Shaping a nanobody against a head-tail adaptor protein

The surface this nanobody covers on its target, a head-tail adaptor protein from Pseudomonadota, takes in a beta strand, the end of a helix and the loops nearby. It mixes small and branched nonpolar residues with serines and arginines.

The target sequence: MGGHIDGVFSSPPVTVKANEGGGYDDEGVWVPGTPIEETYTATIQPLTDREIDNIMRAGVRLLDPRRVYINSGDLEKLRLVSDVEFLGQRWLIIRSDIRPWRTYAKIIVSRYDSQPKPASPPDPQP

The starting nanobody: QVQLVESGGGLVQPGRSLRLSCAASGYTFGIPFMAWYRQAPGKQRELVASILNNGYTVYADSVKGRFTISRDNGKNTVYLQMNSLKPEDTAVYYCNVNLGLYWGQGTQVTVSS

In silico complex, binder last:
Amino acid sequence: MGGHIDGVFSSPPVTVKANEGGGYDDEGVWVPGTPIEETYTATIQPLTDREIDNIMRAGVRLLDPRRVYINSGDLEKLRLVSDVEFLGQRWLIIRSDIRPWRTYAKIIVSRYDSQPKPASPPDPQP
Amino acid sequence: QVQLVESGGGLVQPGRSLRLSCAASGYTFGIPFMAWYRQAPGKQRELVASILNNGYTVYADSVKGRFTISRDNGKNTVYLQMNSLKPEDTAVYYCNVNLGLYWGQGTQVTVSS
Repeated sequence: MGGHIDGVFSSPPVTVKANEGGGYDDEGVWVPGTPIEETYTATIQPLTDREIDNIMRAGVRLLDPRRVYINSGDLEKLRLVSDVEFLGQRWLIIRSDIRPWRTYAKIIVSRYDSQPKPASPPDPQP
Repeated sequence: QVQLVESGGGLVQPGRSLRLSCAASGYTFGIPFMAWYRQAPGKQRELVASILNNGYTVYADSVKGRFTISRDNGKNTVYLQMNSLKPEDTAVYYCNVNLGLYWGQGTQVTVSS
């Protein structure tokens, strides 16, 4: 784990856990997909103050926001999830620019609060 | 190529309701951020409501309790239910996804007697 100084020199693994192929059928019933897990090598950087201000004006609350670059692996899996995991923490994806044809993804993430503050509202369950 | 199609705007009397819809095509499942903004004549565009794919919502103070944002991830569609409409809600309403990366063309909402 390369969490010594936040910024340019960190290359921790980033993990995605998703259900591939899940969705609603013609009757509106949730059909779960096949579980998948993908781990990526990533470059992780803090956001600039200007980037943070722009995102906060969009009404998004931020905790330790990061920009994450991924340029290897199956980048389509990143589109299947709302969260990624790295540095022992869970991070909400708030923006994504995924270009598999250039083997390139840039996501902006915000850390979930690790304290006993109310979690995100549960996703609707079937 | 991502395209956003807004619908549901119109002219209504104060106190009435409208429901806006915005369908995103060209996206796979899992759009992180969907939002409605509005812009009245002579004013800057402002956030009305936003919703993340984990269900968290944010509302402008001026619309809390009257407007409800929701999303249907199966259809990549975001909705804005606007109740108890007031003349100050008159604006062009814009759909936005992925934190400003894609914008709709806007739908006019006019609230007047």

At the outset, the binder's P32, N54, N98 and L99 meet the target strand from L92 to S96, while its F33 and V58 cover target A58, G59 and V60, where helix turns into loop. Numbering runs sequentially along each chain and follows no antibody scheme; CDR1, CDR2 and CDR3 are the nanobody's binding loops.

Each trial makes a swap or two in the incumbent, the best design so far. All structures and outcomes here are model predictions, untested by experiment.

1. Is N98R with L99Y a predicted upgrade over the starting design? No, it's a downgrade. In the incumbent, these CDR3 residues hold the target strand: N98 hydrogen bonds with target R95 and the backbone of S96, and L99 rests against target I94 and R95. The variant cannot be placed reliably. Extra bulk, or a positive charge beside target R95, could be responsible, but the swaps cannot be judged separately.

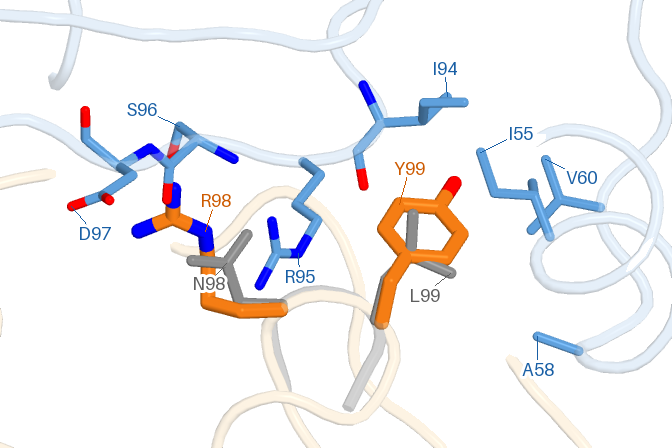
N98R and L99Y laid onto the earlier pose, with old side chains in gray, new ones in orange and target residues, including I94, R95 and S96, in blue. Only one of the repeated predictions is pictured each time, with dashes for its possible hydrogen bonds; the text counts only contacts that most of the models share.

2. Is the P32E variant expected to bind less or more avidly than the incumbent? Less avidly. The binder's P32, in CDR1, sits against target I93 and I94, and with glutamate there the binding geometry is uncertain. A charged group is probably a poor partner for isoleucines, and the loop may also miss the stiffness that proline provides.

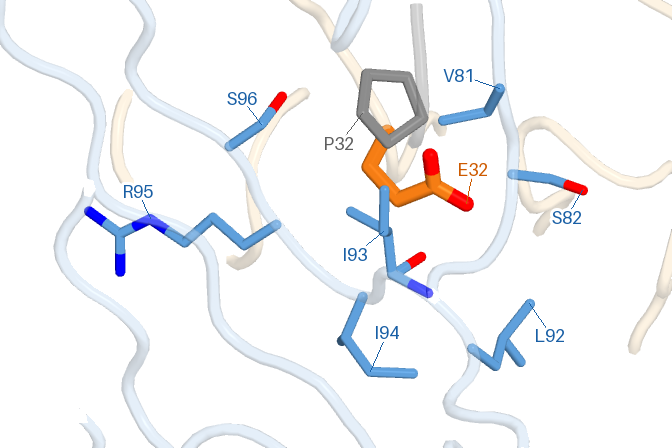
P32E beside target I93, I94 and R95.

3. What is the predicted verdict on N54F? Detrimental. In CDR2, N54 touches target L92 and hydrogen bonds to target Y112. Phenylalanine cannot make that bond, and its large, flat ring may fit the site poorly, though no dependable structure emerges to show what happens.

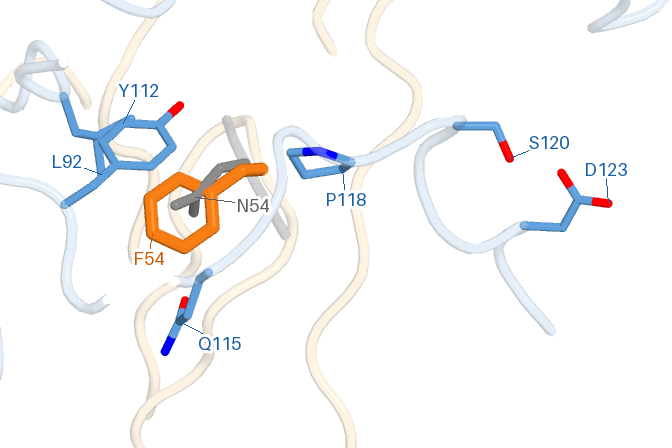
N54F with target L92, Y112 and P118.

4. Should F29S with F33W improve binding, or is the pair a liability? It's a predicted liability. Both sit in CDR1, where F29 only grazes target R79 and L80, while F33 lies against target A58 and V60. The variant has no well-defined placement. Tryptophan may be too large for that patch, but the serine could equally contribute.

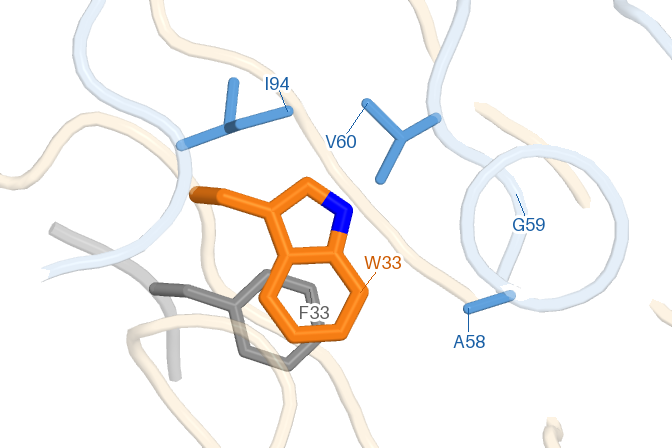
F33W next to target A58, G59 and V60.

5. Does the P32M variant gain or lose predicted affinity? It loses affinity, so the starting design remains the incumbent. Methionine looks like a reasonable partner for target I93 and I94, which the proline touches, yet the modelled complex becomes uncertain. Since a charged and a nonpolar replacement both fall short, proline's compact shape or its restraint on the backbone probably matters here.

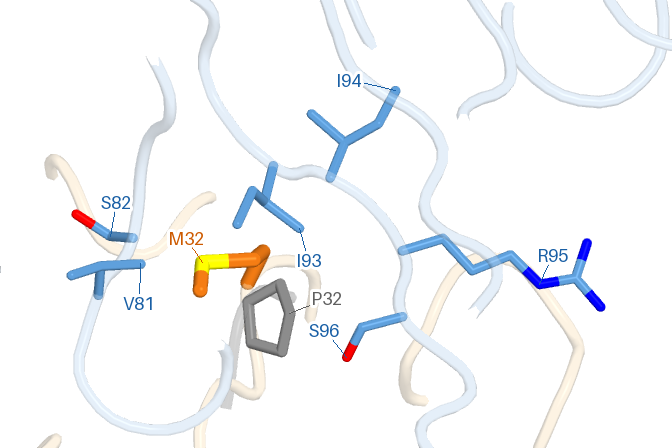
P32M near target I93, I94 and R95.

6. Is F33Y with N54I an upgrade for modelled binding? Yes, it's an upgrade, and the pair is carried forward. The binder's Y33 keeps the ring against target A58 and V60 and adds a hydrogen bond to the A58 backbone. Its I54 gives up the bond to target Y112 and instead nestles against both L92 and Y112. The nanobody shifts, so that binder Y56 touches and hydrogen bonds to target R61, while binder N53 leaves target S82. Either swap, or both, could supply the gain.

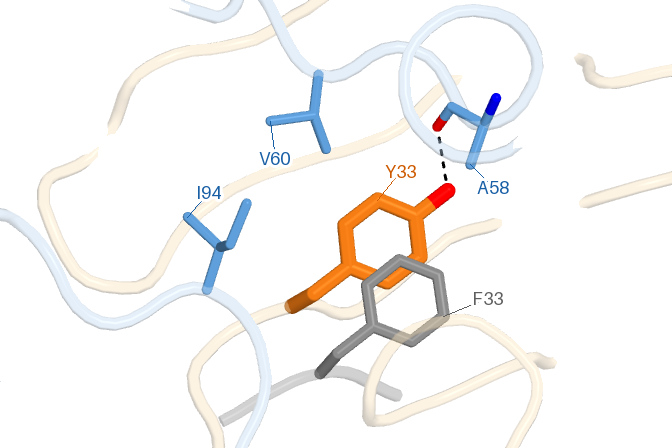
F33Y with target A58, V60 and I94.

7. With F29D and G30N, is the nanobody predicted to bind less or more avidly? More avidly, and this variant becomes the incumbent. In CDR1, F29 simply leans on target R79; aspartate keeps that contact and adds a salt bridge, a pairing of opposite charges. The binder's G30 has no lasting partner, whereas N30, in a shifted pose, touches target V81 and bonds backbone to backbone with R79. Together they appear to fasten the loop to this edge of the site.

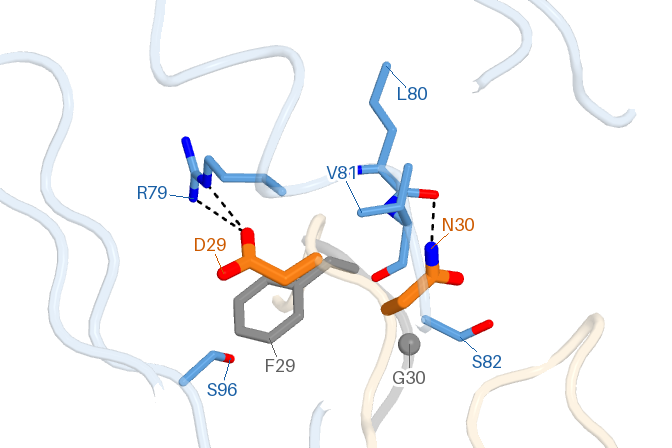
F29D and G30N beside target R79, V81 and S82.

8. What is the computed verdict on I54L with G55A? Detrimental. In CDR2, I54 rests on target L92, but leucine finds no stable contact. The new A55 reaches target P118, which glycine does not, and binder L52 and Y56 also gain packing. Meanwhile, binder N30 leaves target V81, and hydrogen bonds from binder S50 to target G59 and from binder L99 to target R95 disappear. The added packing apparently cannot repay those losses.

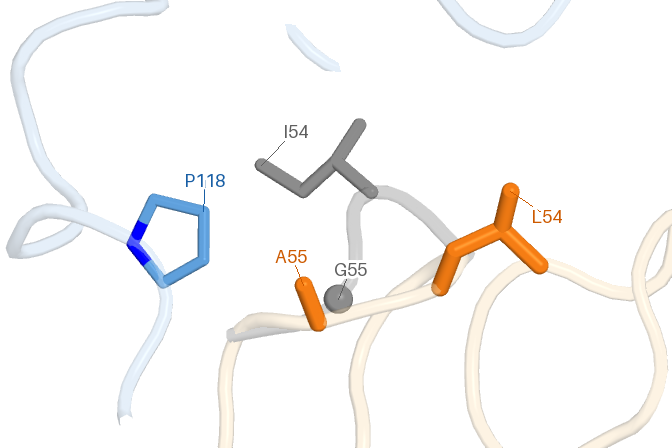
I54L and G55A near target P118, with the old binder laid onto the new pose.

9. Does Y33V with I51N improve predicted binding, or is it a liability? It's a severe liability. Valine lacks the ring and hydroxyl that binder Y33 brings to target A58 and V60. The binder's I51, in CDR2, makes no regular target contact, so a polar residue there might act by unsettling the nanobody itself. Both explanations are tentative, as the variant yields no trustworthy pose.

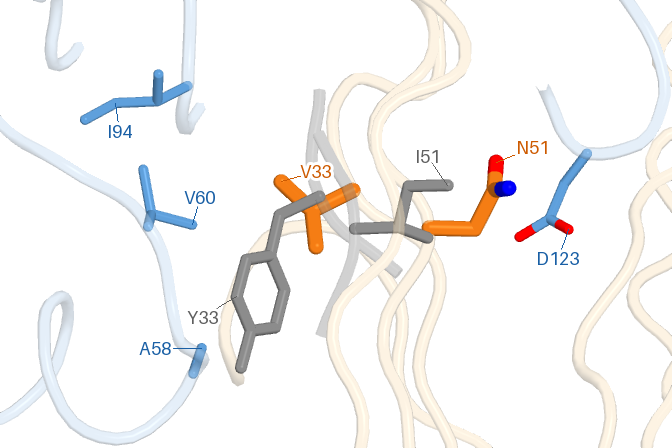
Y33V and I51N with target A58, V60 and I94.

10. Does the L101R variant gain or lose computed affinity against the incumbent? It gains affinity and takes over. In CDR3, L101 merely brushes target R95 and S96. The longer arginine hydrogen bonds to the target's S96 backbone and lies against its D97, forming a salt bridge. These gains seem to outweigh both the nearby positive charge of target R99 and the lost packing between binder Y56 and target R61.

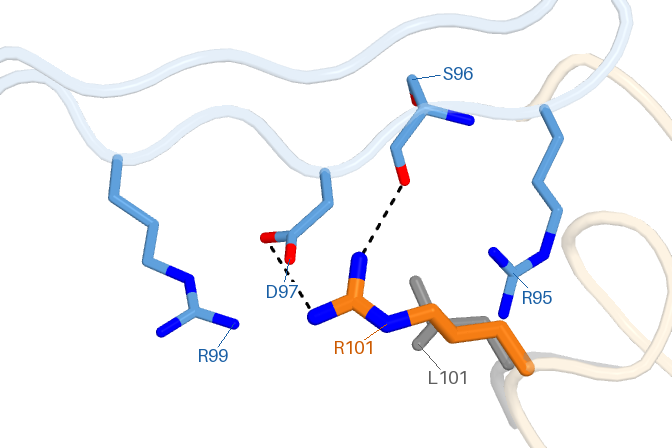
L101R among target R95, S96, D97 and R99.

11. Is Y56K an upgrade for predicted binding? No, it's a large downgrade. By now the binder's Y56, in CDR2, rests on target P116, and lysine keeps no consistent contact in its place. The nanobody moves, and its P32 loses touch with target R95. Repulsion from nearby target R61 may add to the cost, since the lost contacts alone hardly explain so big a drop.

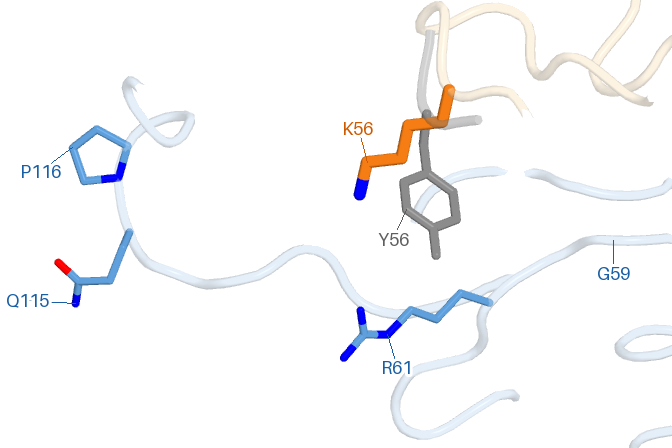
Y56K near target R61, Q115 and P116.

12. Should we expect P32G with L99V to bind less or more avidly? Less avidly, in the model. The binder's P32 spans target I93, I94 and R95, whereas glycine scarcely reaches I93. Valine at binder position 99 preserves leucine's contacts with target I55, I94 and R95. The pose shifts, adding some contacts elsewhere but breaking the hydrogen bond from binder T28 to target R79. Given the earlier swaps at 32, losing proline is the likelier cause, though this pair cannot prove it.

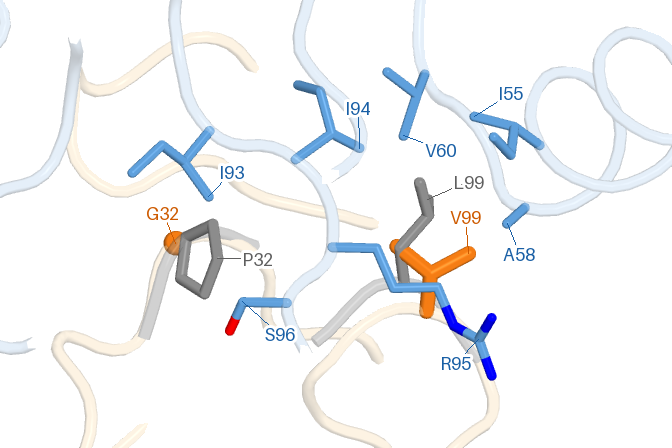
P32G and L99V with target I55, I93, I94 and R95.

13. What is the modelled verdict on Y56S with R101T? Beneficial, and both swaps are kept. Binder position 56 trades its contact with target P116 for a hydrogen bond to target R61. The binder's T101 bonds to target R95, giving up the arginine's links to target S96 and D97 but also removing a positive charge near target R99. As the pose adjusts, the backbone of binder T57 also bonds to R61, and binder S50 and N98 settle against target G59 and R95, respectively. Small, neutral hydroxyl side chains plausibly suit these arginines, though neither swap can claim the gain alone.

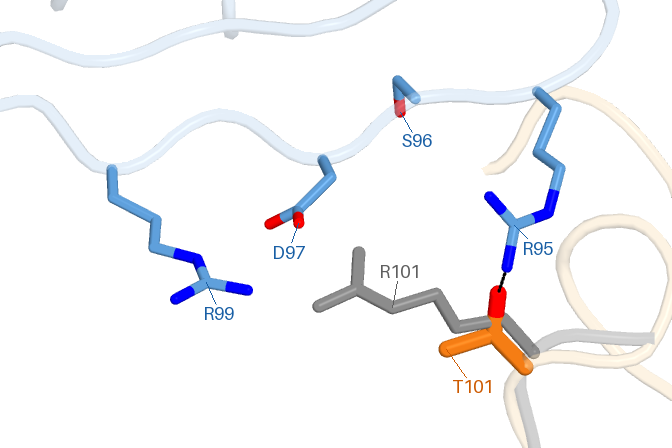
R101T beside target R95, S96, D97 and R99.

14. Is N30G with Y33Q predicted to improve binding, or is it a liability? It's a major liability. The incumbent's N30 hydrogen bonds with the backbone at target R79 and V81 and fits against V81 and S82. Glycine removes that side chain and probably loosens CDR1, while glutamine at 33 removes the ring covering target A58 and V60. With no reliable placement for the variant, the cost cannot be divided between them.

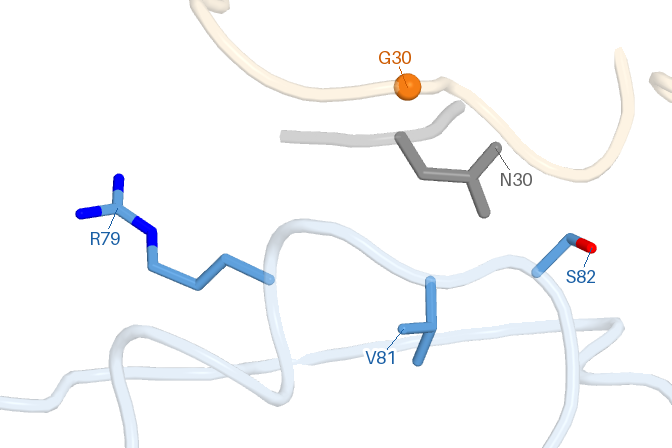
N30G laid onto the earlier pose, with target R79, V81 and S82.

15. Does Y27P with V58T gain or lose modelled affinity? It loses affinity. In CDR2, threonine keeps valine's contact with target G59 and adds a hydrogen bond to its backbone, and binder N53 gains one to target S82. In CDR1, position 27 only skims the target with either residue. However, binder T28 and N30 lose their hydrogen bonds to target R79, and N30 slips off S82, suggesting that proline here may distort the loop.

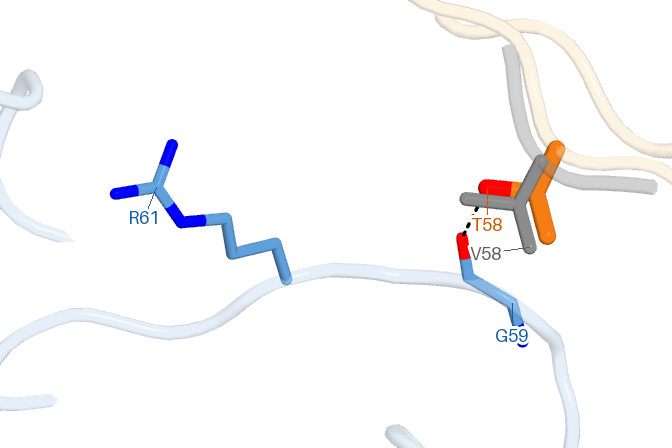
V58T next to target G59 and R61.

16. Is T28E a predicted upgrade over the incumbent? No, it's a sideways move, and the incumbent stays. This CDR1 swap turns a hydrogen bond with target R79 into a salt bridge, while binder S56 loses its bond to target R61. The changes may cancel, or another acid may add little when binder D29 already pairs with R79.

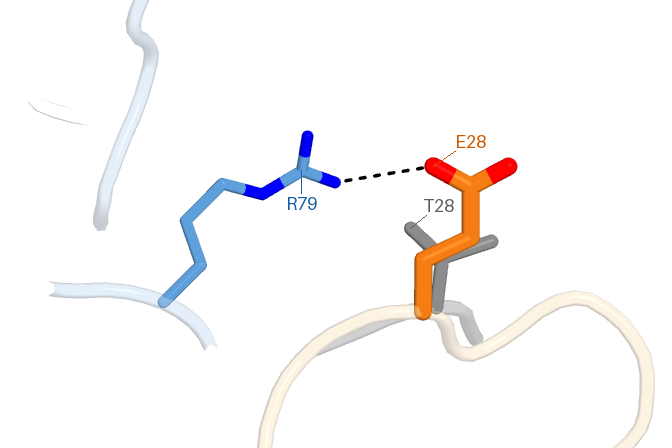
T28E with target R79.

17. Is the variant with D29Y and N98S computed to bind less or more avidly? Far less avidly. Tyrosine still touches target R79 but cannot form aspartate's salt bridge, and binder T28 and N30 lose their hydrogen bonds to the target's R79 to V81 stretch. In CDR3, the shorter serine loses asparagine's bond to the target's S96 backbone and hardly meets R95. A new bond from binder N53 to target S82 seems little compensation for weakening both loops at once.

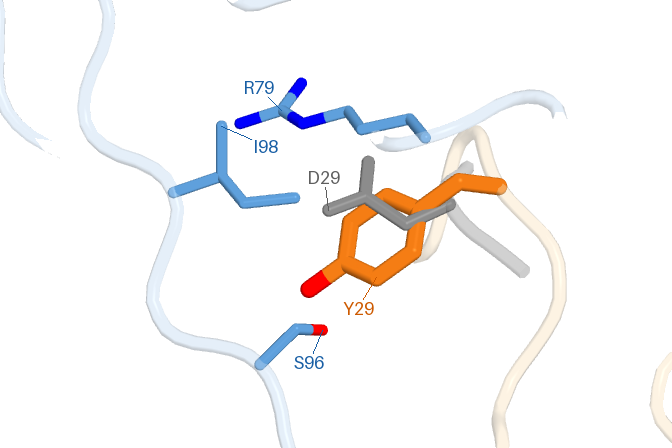
D29Y near target R79, S96 and I98.

The best design overall comes from trial 13 and is predicted to bind far better than the start. It carries F29D, G30N, F33Y, N54I, Y56S and L101T, the last reached by way of arginine.

Its sequence: QVQLVESGGGLVQPGRSLRLSCAASGYTDNIPYMAWYRQAPGKQRELVASILNIGSTVYADSVKGRFTISRDNGKNTVYLQMNSLKPEDTAVYYCNVNLGTYWGQGTQVTVSS

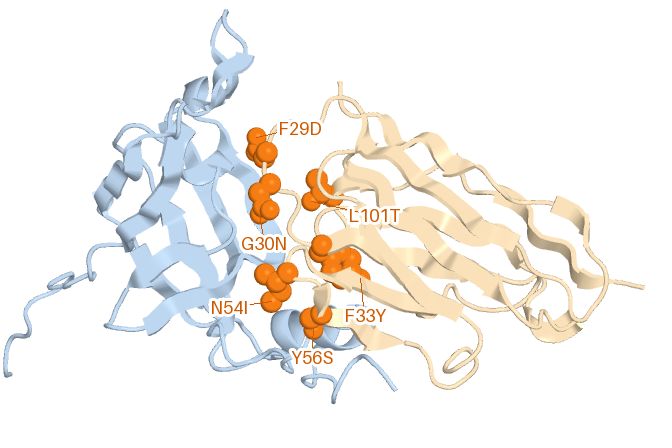
The whole final complex, with the target in pale blue, the binder in pale orange and side chains that differ from the start as orange spheres.

So what does this target want? Along its nonpolar strand and helix end, the predictions favor closely fitted shapes: binder P32 against target I93 to R95, binder I54 on target L92, and binder L99 against target I55 and R95. At binder position 33 they favor tyrosine, which covers target A58 and V60 while bonding to the backbone.

Around those contacts, they favor polar partners for the target's arginines and exposed backbone. Binder T28, an acidic D29 and N30 surround target R79, a small S56 meets target R61, and binder N98 and T101 engage target R95 and S96. Arginine at binder position 101 also does better than leucine, reaching target D97. Most of the retained swaps arrive in pairs, so their individual worth is inferred.

The predictions argue against replacing the binder's P32, or putting phenylalanine at 54 or lysine at 56. Paired swaps that remove the ring at 33 or loosen CDR1's hold on target R79 also fare poorly, the latter even when new contacts appear elsewhere.